The starting design is a nanobody that rests its three binding loops, CDR1, CDR2 and CDR3, against a helical surface of V-type ATP synthase subunit F from Haploplasma modicum.

The target sequence: MKNNESIVCLGHDENALLFNSSGIRGIVVKDRSKLLDEINLLIKNDIKIILISDNFKKEVEEVRNELNGVYPIFLLLPLDGISKDGVEQIRKDVERATGINLF

The starting nanobody: QVQLVESGGGLVQAGGSLRLSCAASGRTYIIYTMGWFRQAPGKERESVAAIKRVTDKTHYADSVKGRFTISRDNSKNTVYLQMNSLKPEDTAVYYCAAAGSSKYFSEGTIDYWGQGTQVTVSS

The two are predicted to dock like this:
Amino acid sequence: MKNNESIVCLGHDENALLFNSSGIRGIVVKDRSKLLDEINLLIKNDIKIILISDNFKKEVEEVRNELNGVYPIFLLLPLDGISKDGVEQIRKDVERATGINLF
Amino acid sequence: QVQLVESGGGLVQAGGSLRLSCAASGRTYIIYTMGWFRQAPGKERESVAAIKRVTDKTHYADSVKGRFTISRDNSKNTVYLQMNSLKPEDTAVYYCAAAGSSKYFSEGTIDYWGQGTQVTVSS
Repeated sequence: MKNNESIVCLGHDENALLFNSSGIRGIVVKDRSKLLDEINLLIKNDIKIILISDNFKKEVEEVRNELNGVYPIFLLLPLDGISKDGVEQIRKDVERATGINLF
Repeated sequence: QVQLVESGGGLVQAGGSLRLSCAASGRTYIIYTMGWFRQAPGKERESVAAIKRVTDKTHYADSVKGRFTISRDNSKNTVYLQMNSLKPEDTAVYYCAAAGSSKYFSEGTIDYWGQGTQVTVSS
């Protein structure tokens, strides 16, 4: 399977890495002070969709205001305690919602 | 809490250049916009330049466009103001400012201020 280059998962812990097996690059941001810098880097690399831990909800609200409807699109996910089955369901939901074939 | 410390102010001849720095410390993850205001004697404080953290989008006052450049270094939580082609009317106390909001960079939206650094441009 091949990672989709336009979609990334940003997580607050290692659960984000479970997405790698589903073709979505997982990135862990443990130091909250680095979150906005990581998002800046993803924008520069032309990422279109960021799946992101709902732990970062406040930051996402402010980032959406700055982007004002421009890419990337943020999808908040409840990543605490997520299983591999949960990750696969999210992958399918993302495919359905975006039309992007991840497998 | 966020602390802002300016440096780089001073006396310079008209036509000269000066570079201001502003280092942020503390809970900097809440800062979405940083920039500079200035206040000349007897005048109201005015916005000079701003940079947005997520997009690097910049904004400038009309009076400084083409002469001043704002930039940032995320590894140091530092914002710079390069001031070229300085004029006597640029003489002011320059304040670093930071906002926890991604909206307009105006005095009413500023959450944190530095103590200011004097820039004096002689004719």

Residues are numbered sequentially along each chain, not by an antibody scheme. Every structure and outcome here is computed, by assessing the interface of a predicted complex, and none is measured.

CDR2 makes most of the contacts. Its Arg53, Val54 and Asp56 meet the target's helical stretch from Ser33 to Lys44, while Lys52, Val54 and Thr55 reach the target's Glu66 on a second stretch. In CDR1, Tyr29 leans on the target's Ser33, and Tyr32 on its Leu36 and Glu62. CDR3 adds hydrogen bonds from Ser102 to the target's Glu62 and Glu66. Each round edits the best design so far, called the incumbent.

## Round 1: Asp56

With serine in place of Asp56 in CDR2, the nanobody is predicted to bind worse. The aspartate forms a hydrogen bond with the target's Asn40 and a salt bridge with its Lys44. Serine can make hydrogen bonds but has no charge to pair with lysine. The variant cannot be placed reliably on the target, so it is unclear whether that difference is the cause. The starting design remains the incumbent.

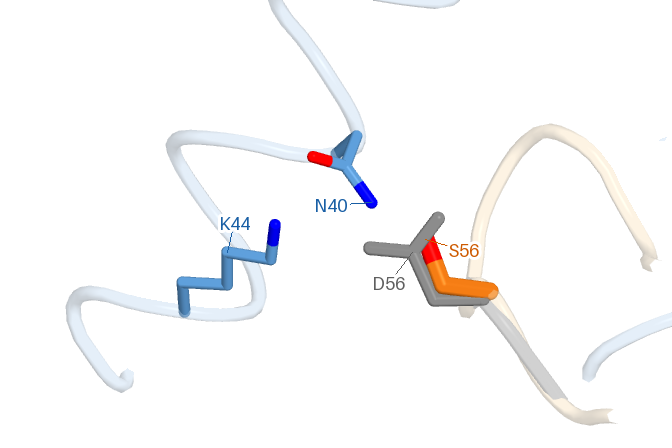
Serine (orange) in place of Asp56 (gray), overlaid on the earlier pose beside the target's Asn40 and Lys44 (blue). Each close-up shows one of several predicted models, with close polar atoms joined by dashes; a bond that most other predictions lack is treated as absent in the text.

## Round 2: Arg53

Asparagine in place of Arg53 makes the design far less likely to bind, by the model. This CDR2 arginine donates a hydrogen bond to the backbone of the target's Ser33, lies along Leu36 and pairs its charge with Asp37. No dependable pose emerges, but a short, neutral asparagine probably cannot span those partners. The edit is dropped.

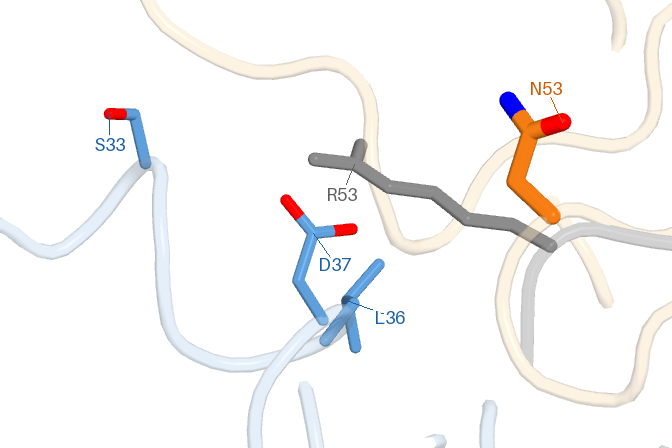
Asparagine in place of Arg53, overlaid on the earlier pose with the target's Ser33, Leu36 and Asp37.

## Round 3: Tyr29 and Tyr104

This round puts phenylalanine in place of Tyr29 and aspartate in place of Tyr104, and predicted binding is far worse. The first edit removes a hydroxyl from the ring beside the target's Ser33. The second puts a charge at a CDR3 position with no consistent target contact, though its tyrosine might support the loop. With the variant's position uncertain, the contacts do not explain the loss. Neither edit is kept.

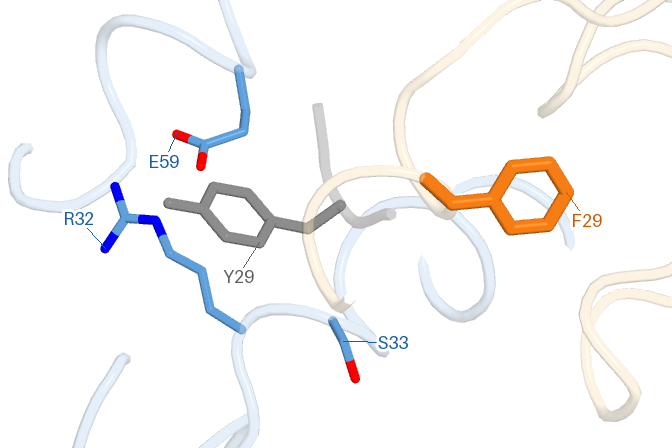
Phenylalanine in place of Tyr29, overlaid on the earlier pose with the target's Arg32, Ser33 and Glu59.

## Round 4: Tyr29 and Tyr32

Tryptophan in place of Tyr29, together with glutamate in place of Tyr32, gives a design predicted to bind far worse. The ring of Tyr32 lies against the target's Leu36 and Glu62. Glutamate would cover the leucine poorly and bring like charges together, while tryptophan adds bulk near the target's Ser33. Either could be responsible, and the model finds no convincing arrangement. Both tyrosines stay.

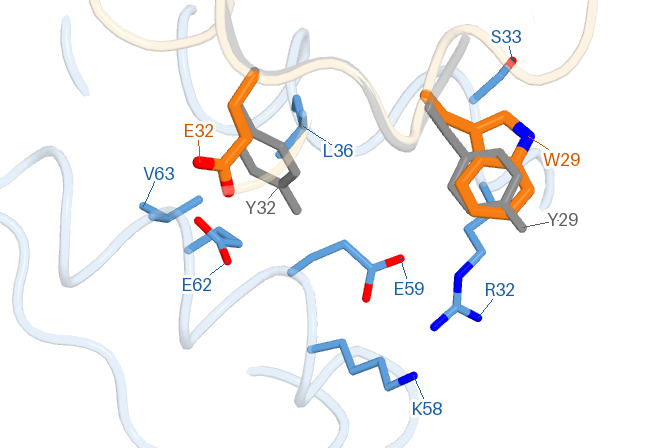
Tryptophan in place of Tyr29 and glutamate in place of Tyr32, overlaid on the earlier pose near the target's Ser33, Leu36, Glu59 and Glu62.

## Round 5: Val54

By the model, binding is far less likely with leucine in place of Val54. The valine nestles among the target's Leu36, Val63 and Glu66, and its backbone forms a hydrogen bond with the target's Asn40. Leucine is also hydrophobic, but longer and branched farther out, so shape may be the problem. The variant has no trustworthy pose to confirm this, and valine stays.

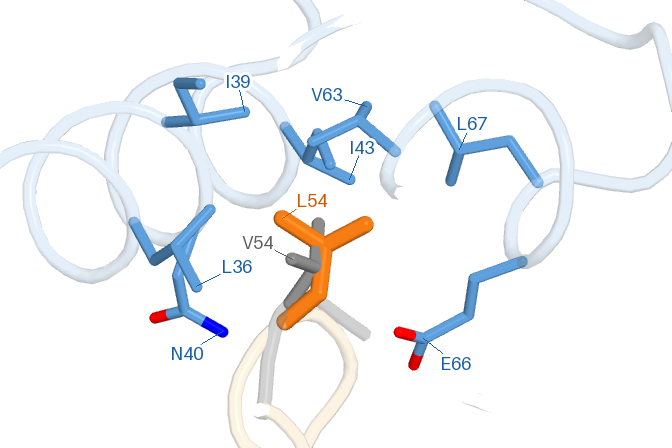
Leucine in place of Val54, among the target's Leu36, Ile39, Asn40, Ile43, Val63, Glu66 and Leu67.

## Round 6: Arg53

Glutamine in place of Arg53 leaves the nanobody predicted to bind far worse, with no settled position on the target. Glutamine reaches farther than asparagine, yet it is shorter than arginine and cannot form a salt bridge with the target's Asp37. The two results suggest that this site needs arginine's charge, its length or both. The incumbent is unchanged.

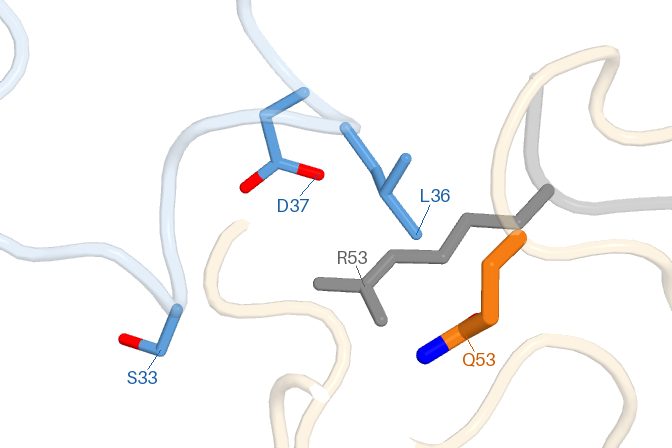
Glutamine in place of Arg53, with the target's Ser33, Leu36 and Asp37.

## Round 7: Tyr29, Ile31 and Tyr32

CDR1 takes glycine in place of Tyr29, valine in place of Ile31 and phenylalanine in place of Tyr32, and the result is predicted to bind better. Where Tyr29 rested on the target's Ser33, glycine only grazes Ser33 and Leu36. Val31 brushes the target's Leu36, as isoleucine did, and Phe32 keeps a ring against its Leu36 and Glu62. Elsewhere, the binder's Arg53 gains a backbone hydrogen bond to the target's Asn40.

A slimmer CDR1 may let CDR2 seat more closely, although no single edit can take the credit. All three enter the new incumbent.

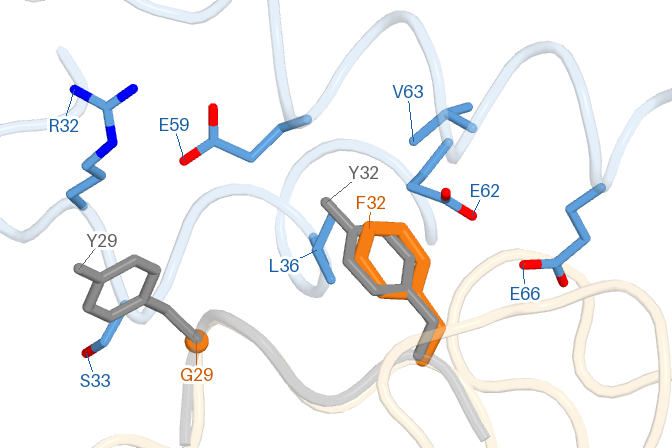
Phenylalanine in place of Tyr32 and glycine in place of Tyr29, near the target's Ser33, Leu36, Glu59 and Glu62.

## Round 8: Asp56

Serine in place of Asp56, now on the revised nanobody, makes binding more likely, by the model. Serine keeps the hydrogen bond to the target's Asn40 and gives up the salt bridge to Lys44, so that charge pair appears dispensable here. The same edit fared worse in round 1, which shows how much its effect depends on the rest of the binder. Perhaps the new CDR1 alters how CDR2 sits, but the contacts do not settle the reason. Ser56 is carried forward.

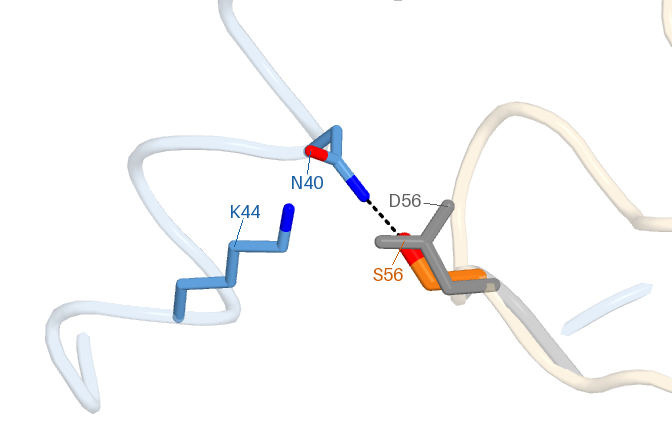
Serine in place of Asp56, with the target's Asn40 and Lys44.

## Round 9: Thr55 and Ser56

With isoleucine in place of Thr55 and tyrosine in place of Ser56, the design is predicted to bind far worse. Thr55 holds the target's Glu66 through backbone and side-chain hydrogen bonds, and Ser56 bonds to the target's Asn40. Isoleucine has no hydroxyl, and tyrosine carries its own much farther out. Both polar contacts are plausibly disturbed, though the pose is too uncertain to tell. The pair is discarded.

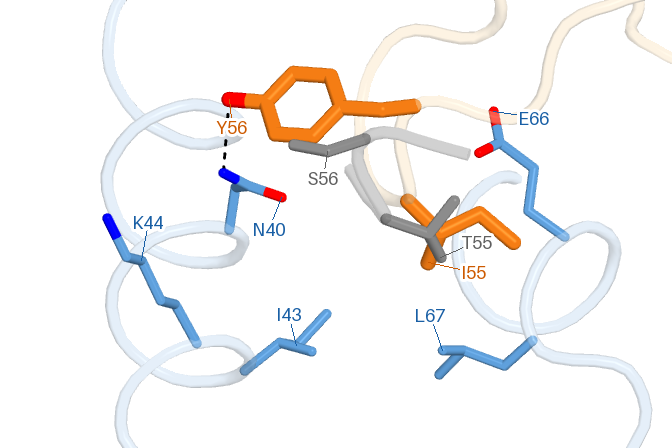
Isoleucine in place of Thr55 and tyrosine in place of Ser56, near the target's Asn40, Ile43, Lys44, Glu66 and Leu67.

## Round 10: Val54 and Ser102

Phenylalanine in place of Val54 and tryptophan in place of Ser102 make the nanobody far less likely to bind, by the model. Phe54 touches more of the target than valine does, including Ile39 and Ile43, and CDR1 picks up contacts with the target's Ser33. However, the binder's Arg53 loses its hydrogen bonds to Ser33 and Asn40, and Thr55 loses one to Glu66. Trp102 makes no lasting contact, whereas serine bonded to the backbone of the target's Glu62 and lay against Glu66.

The extra packing seems a poor trade for those hydrogen bonds. The edits' effects cannot be separated, and both are dropped.

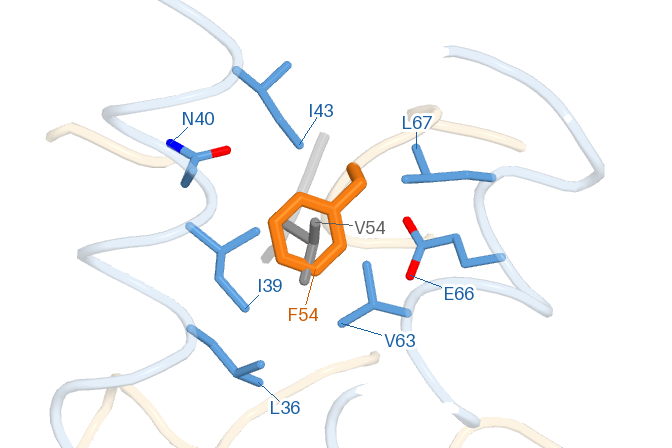
Phenylalanine in place of Val54, among the target's Leu36, Ile39, Asn40, Ile43, Val63, Glu66 and Leu67.

## Round 11: Lys103

Predicted binding is far worse with leucine in place of Lys103. This CDR3 lysine lies against the target's Asn65, on a stretch rich in glutamates. A flexible, positive side chain may suit that surface better than a hydrophobic one, although the incumbent shows no salt bridge here. The variant finds no clear placement, and lysine stays.

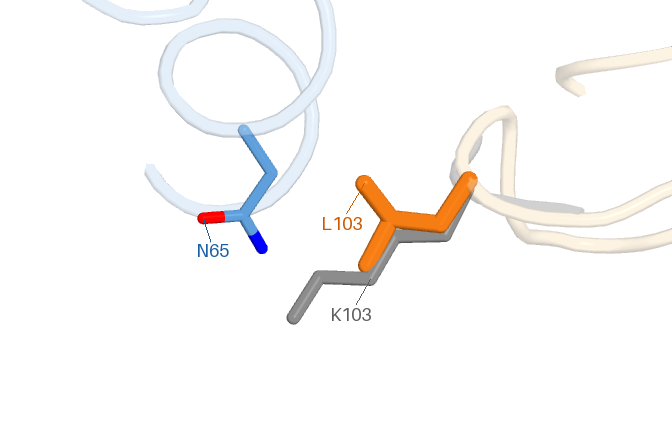
Leucine in place of Lys103, overlaid on the earlier pose beside the target's Asn65.

## Round 12: Ser101

With histidine in place of Ser101, the design is about as likely to bind as the incumbent, by the model. Both side chains only skim the target's Glu62, which suggests that this CDR3 position has room for a larger residue but gains little from it. The incumbent keeps its serine.

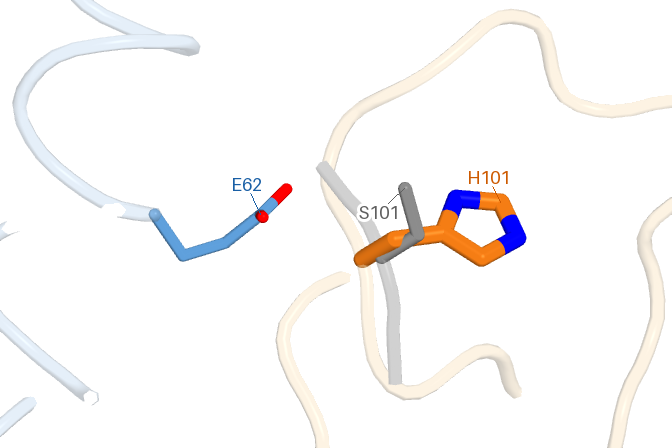
Histidine in place of Ser101, beside the target's Glu62.

## Round 13: Phe32, Ser56 and Ser102

This variant has tryptophan in place of Phe32, proline in place of Ser56 and arginine in place of Ser102, and it is predicted to bind far worse. Tryptophan may crowd the target's Leu36 and Glu62. Proline constrains the backbone and lacks a hydroxyl for the target's Asn40, while arginine may be too long to copy serine's bond to Glu62. Without a reliable pose, any of these could be the cause. None is retained.

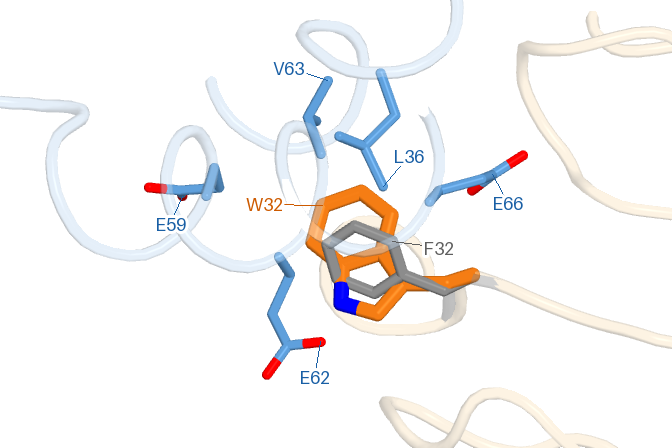
Tryptophan in place of Phe32, overlaid on the earlier pose with the target's Leu36, Glu59, Glu62, Val63 and Glu66.

## Round 14: Phe32

Glycine in place of Phe32 makes binding far less likely, by the model. The edit removes the ring that spans the target's Leu36 and Glu62, and the complex is no longer well defined. Lost packing is the likely reason, perhaps along with a looser loop. Since this edit stands alone, it points directly to the importance of position 32. Phenylalanine stays.

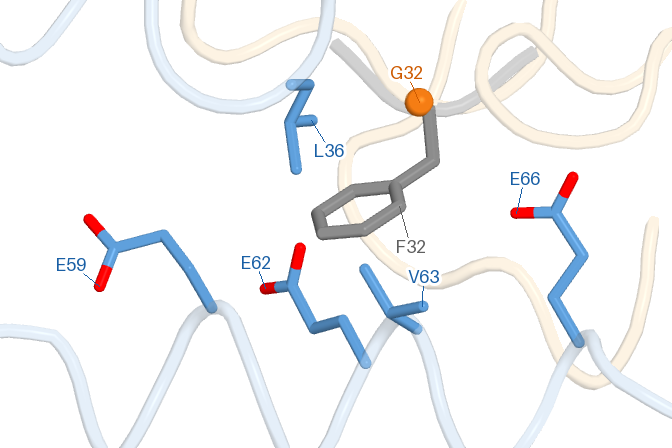
Glycine in place of Phe32, with the target's Leu36, Glu59, Glu62, Val63 and Glu66.

## Round 15: Thr55, Ser56 and Ser102

Combining isoleucine in place of Thr55, tyrosine in place of Ser56 and alanine in place of Ser102 yields far worse predicted binding. The original residues form hydrogen bonds with the target's Glu66, Asn40 and Glu62, respectively, and the variant cannot be positioned with any certainty. The first two edits already fared badly together in round 9, so this says little about alanine itself. The incumbent stands.

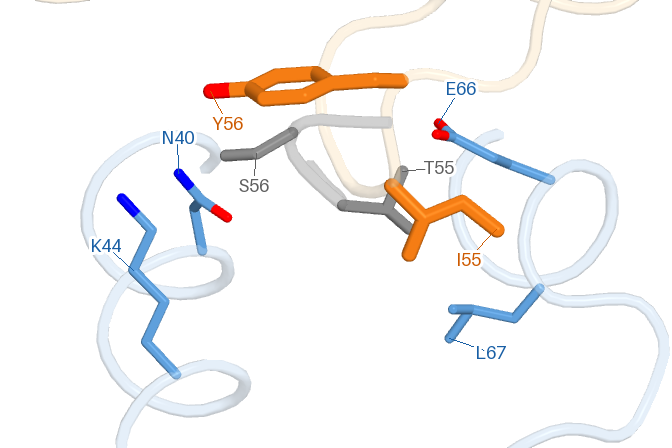
Isoleucine in place of Thr55 and tyrosine in place of Ser56, with the target's Asn40, Lys44, Glu66 and Leu67.

## Round 16: Ile30 and Ser101

With phenylalanine in place of Ile30 and histidine in place of Ser101, the nanobody is predicted to bind better. Ile30 has no consistent contact, but Phe30 settles against the target's Lys58 and Glu59, whose side chains offer hydrocarbon stems as well as charged tips. His101 still only skims the target's Glu62. Because histidine alone made little difference in round 12, the new ring probably supplies the gain. Both edits are kept.

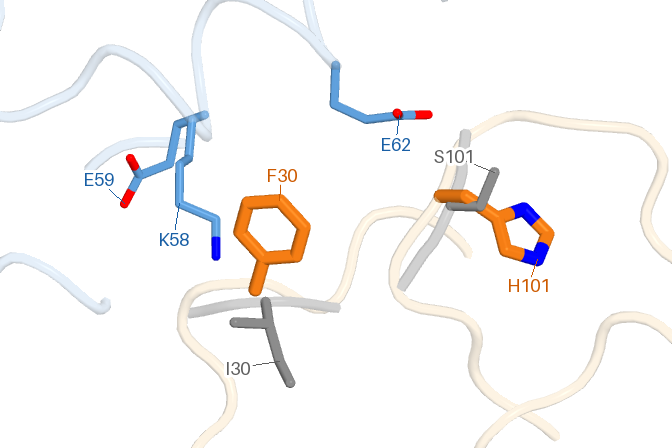
Phenylalanine in place of Ile30 and histidine in place of Ser101, with the target's Lys58, Glu59 and Glu62.

## What this target wants

The best design overall is the one from round 16: QVQLVESGGGLVQAGGSLRLSCAASGRTGFVFTMGWFRQAPGKERESVAAIKRVTSKTHYADSVKGRFTISRDNSKNTVYLQMNSLKPEDTAVYYCAAAGHSKYFSEGTIDYWGQGTQVTVSS

It carries Gly29, Phe30, Val31, Phe32, Ser56 and His101, and is predicted to bind far better than the start, with a confidently modelled interface.

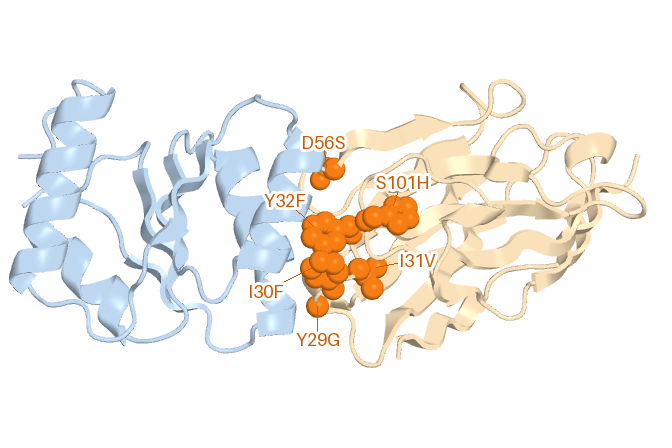
The whole final complex, with the target in pale blue, the binder in pale orange and the side chains that differ from the start as orange spheres.

The predictions favor a CDR2 that bridges both helical stretches. It needs a long, positive Arg53 for the target's Asp37, a compact Val54 against Leu36 and Val63, and small hydroxyl residues at 55 and 56 for Glu66 and Asn40. Serine at 56 is favored only alongside the revised CDR1. The final binder also rests Lys52 on the target's Glu66, and its framework joins in, with Arg72 forming a salt bridge to Asp37 and Asn74 a hydrogen bond to Asn40.

In CDR1, the model favors phenylalanine at 32, covering the target's Leu36, Glu59, Glu62 and Val63, and another at 30 for Lys58 and Glu59. Binder position 29 can do without a ring. In CDR3, the favored design keeps Ser102 bonded to the target's Glu62 and retains Lys103, while position 101 accepts serine or histidine.

The predictions argue against neutral amides at binder position 53, leucine at 54 or 103, and removing the ring at 32. Bulky replacements at 54, 55, 56 and 102 also look risky, though most were tried only in combination. Added packing seems to pay at the edge of this interface, where it leaves the central hydrogen bonds intact.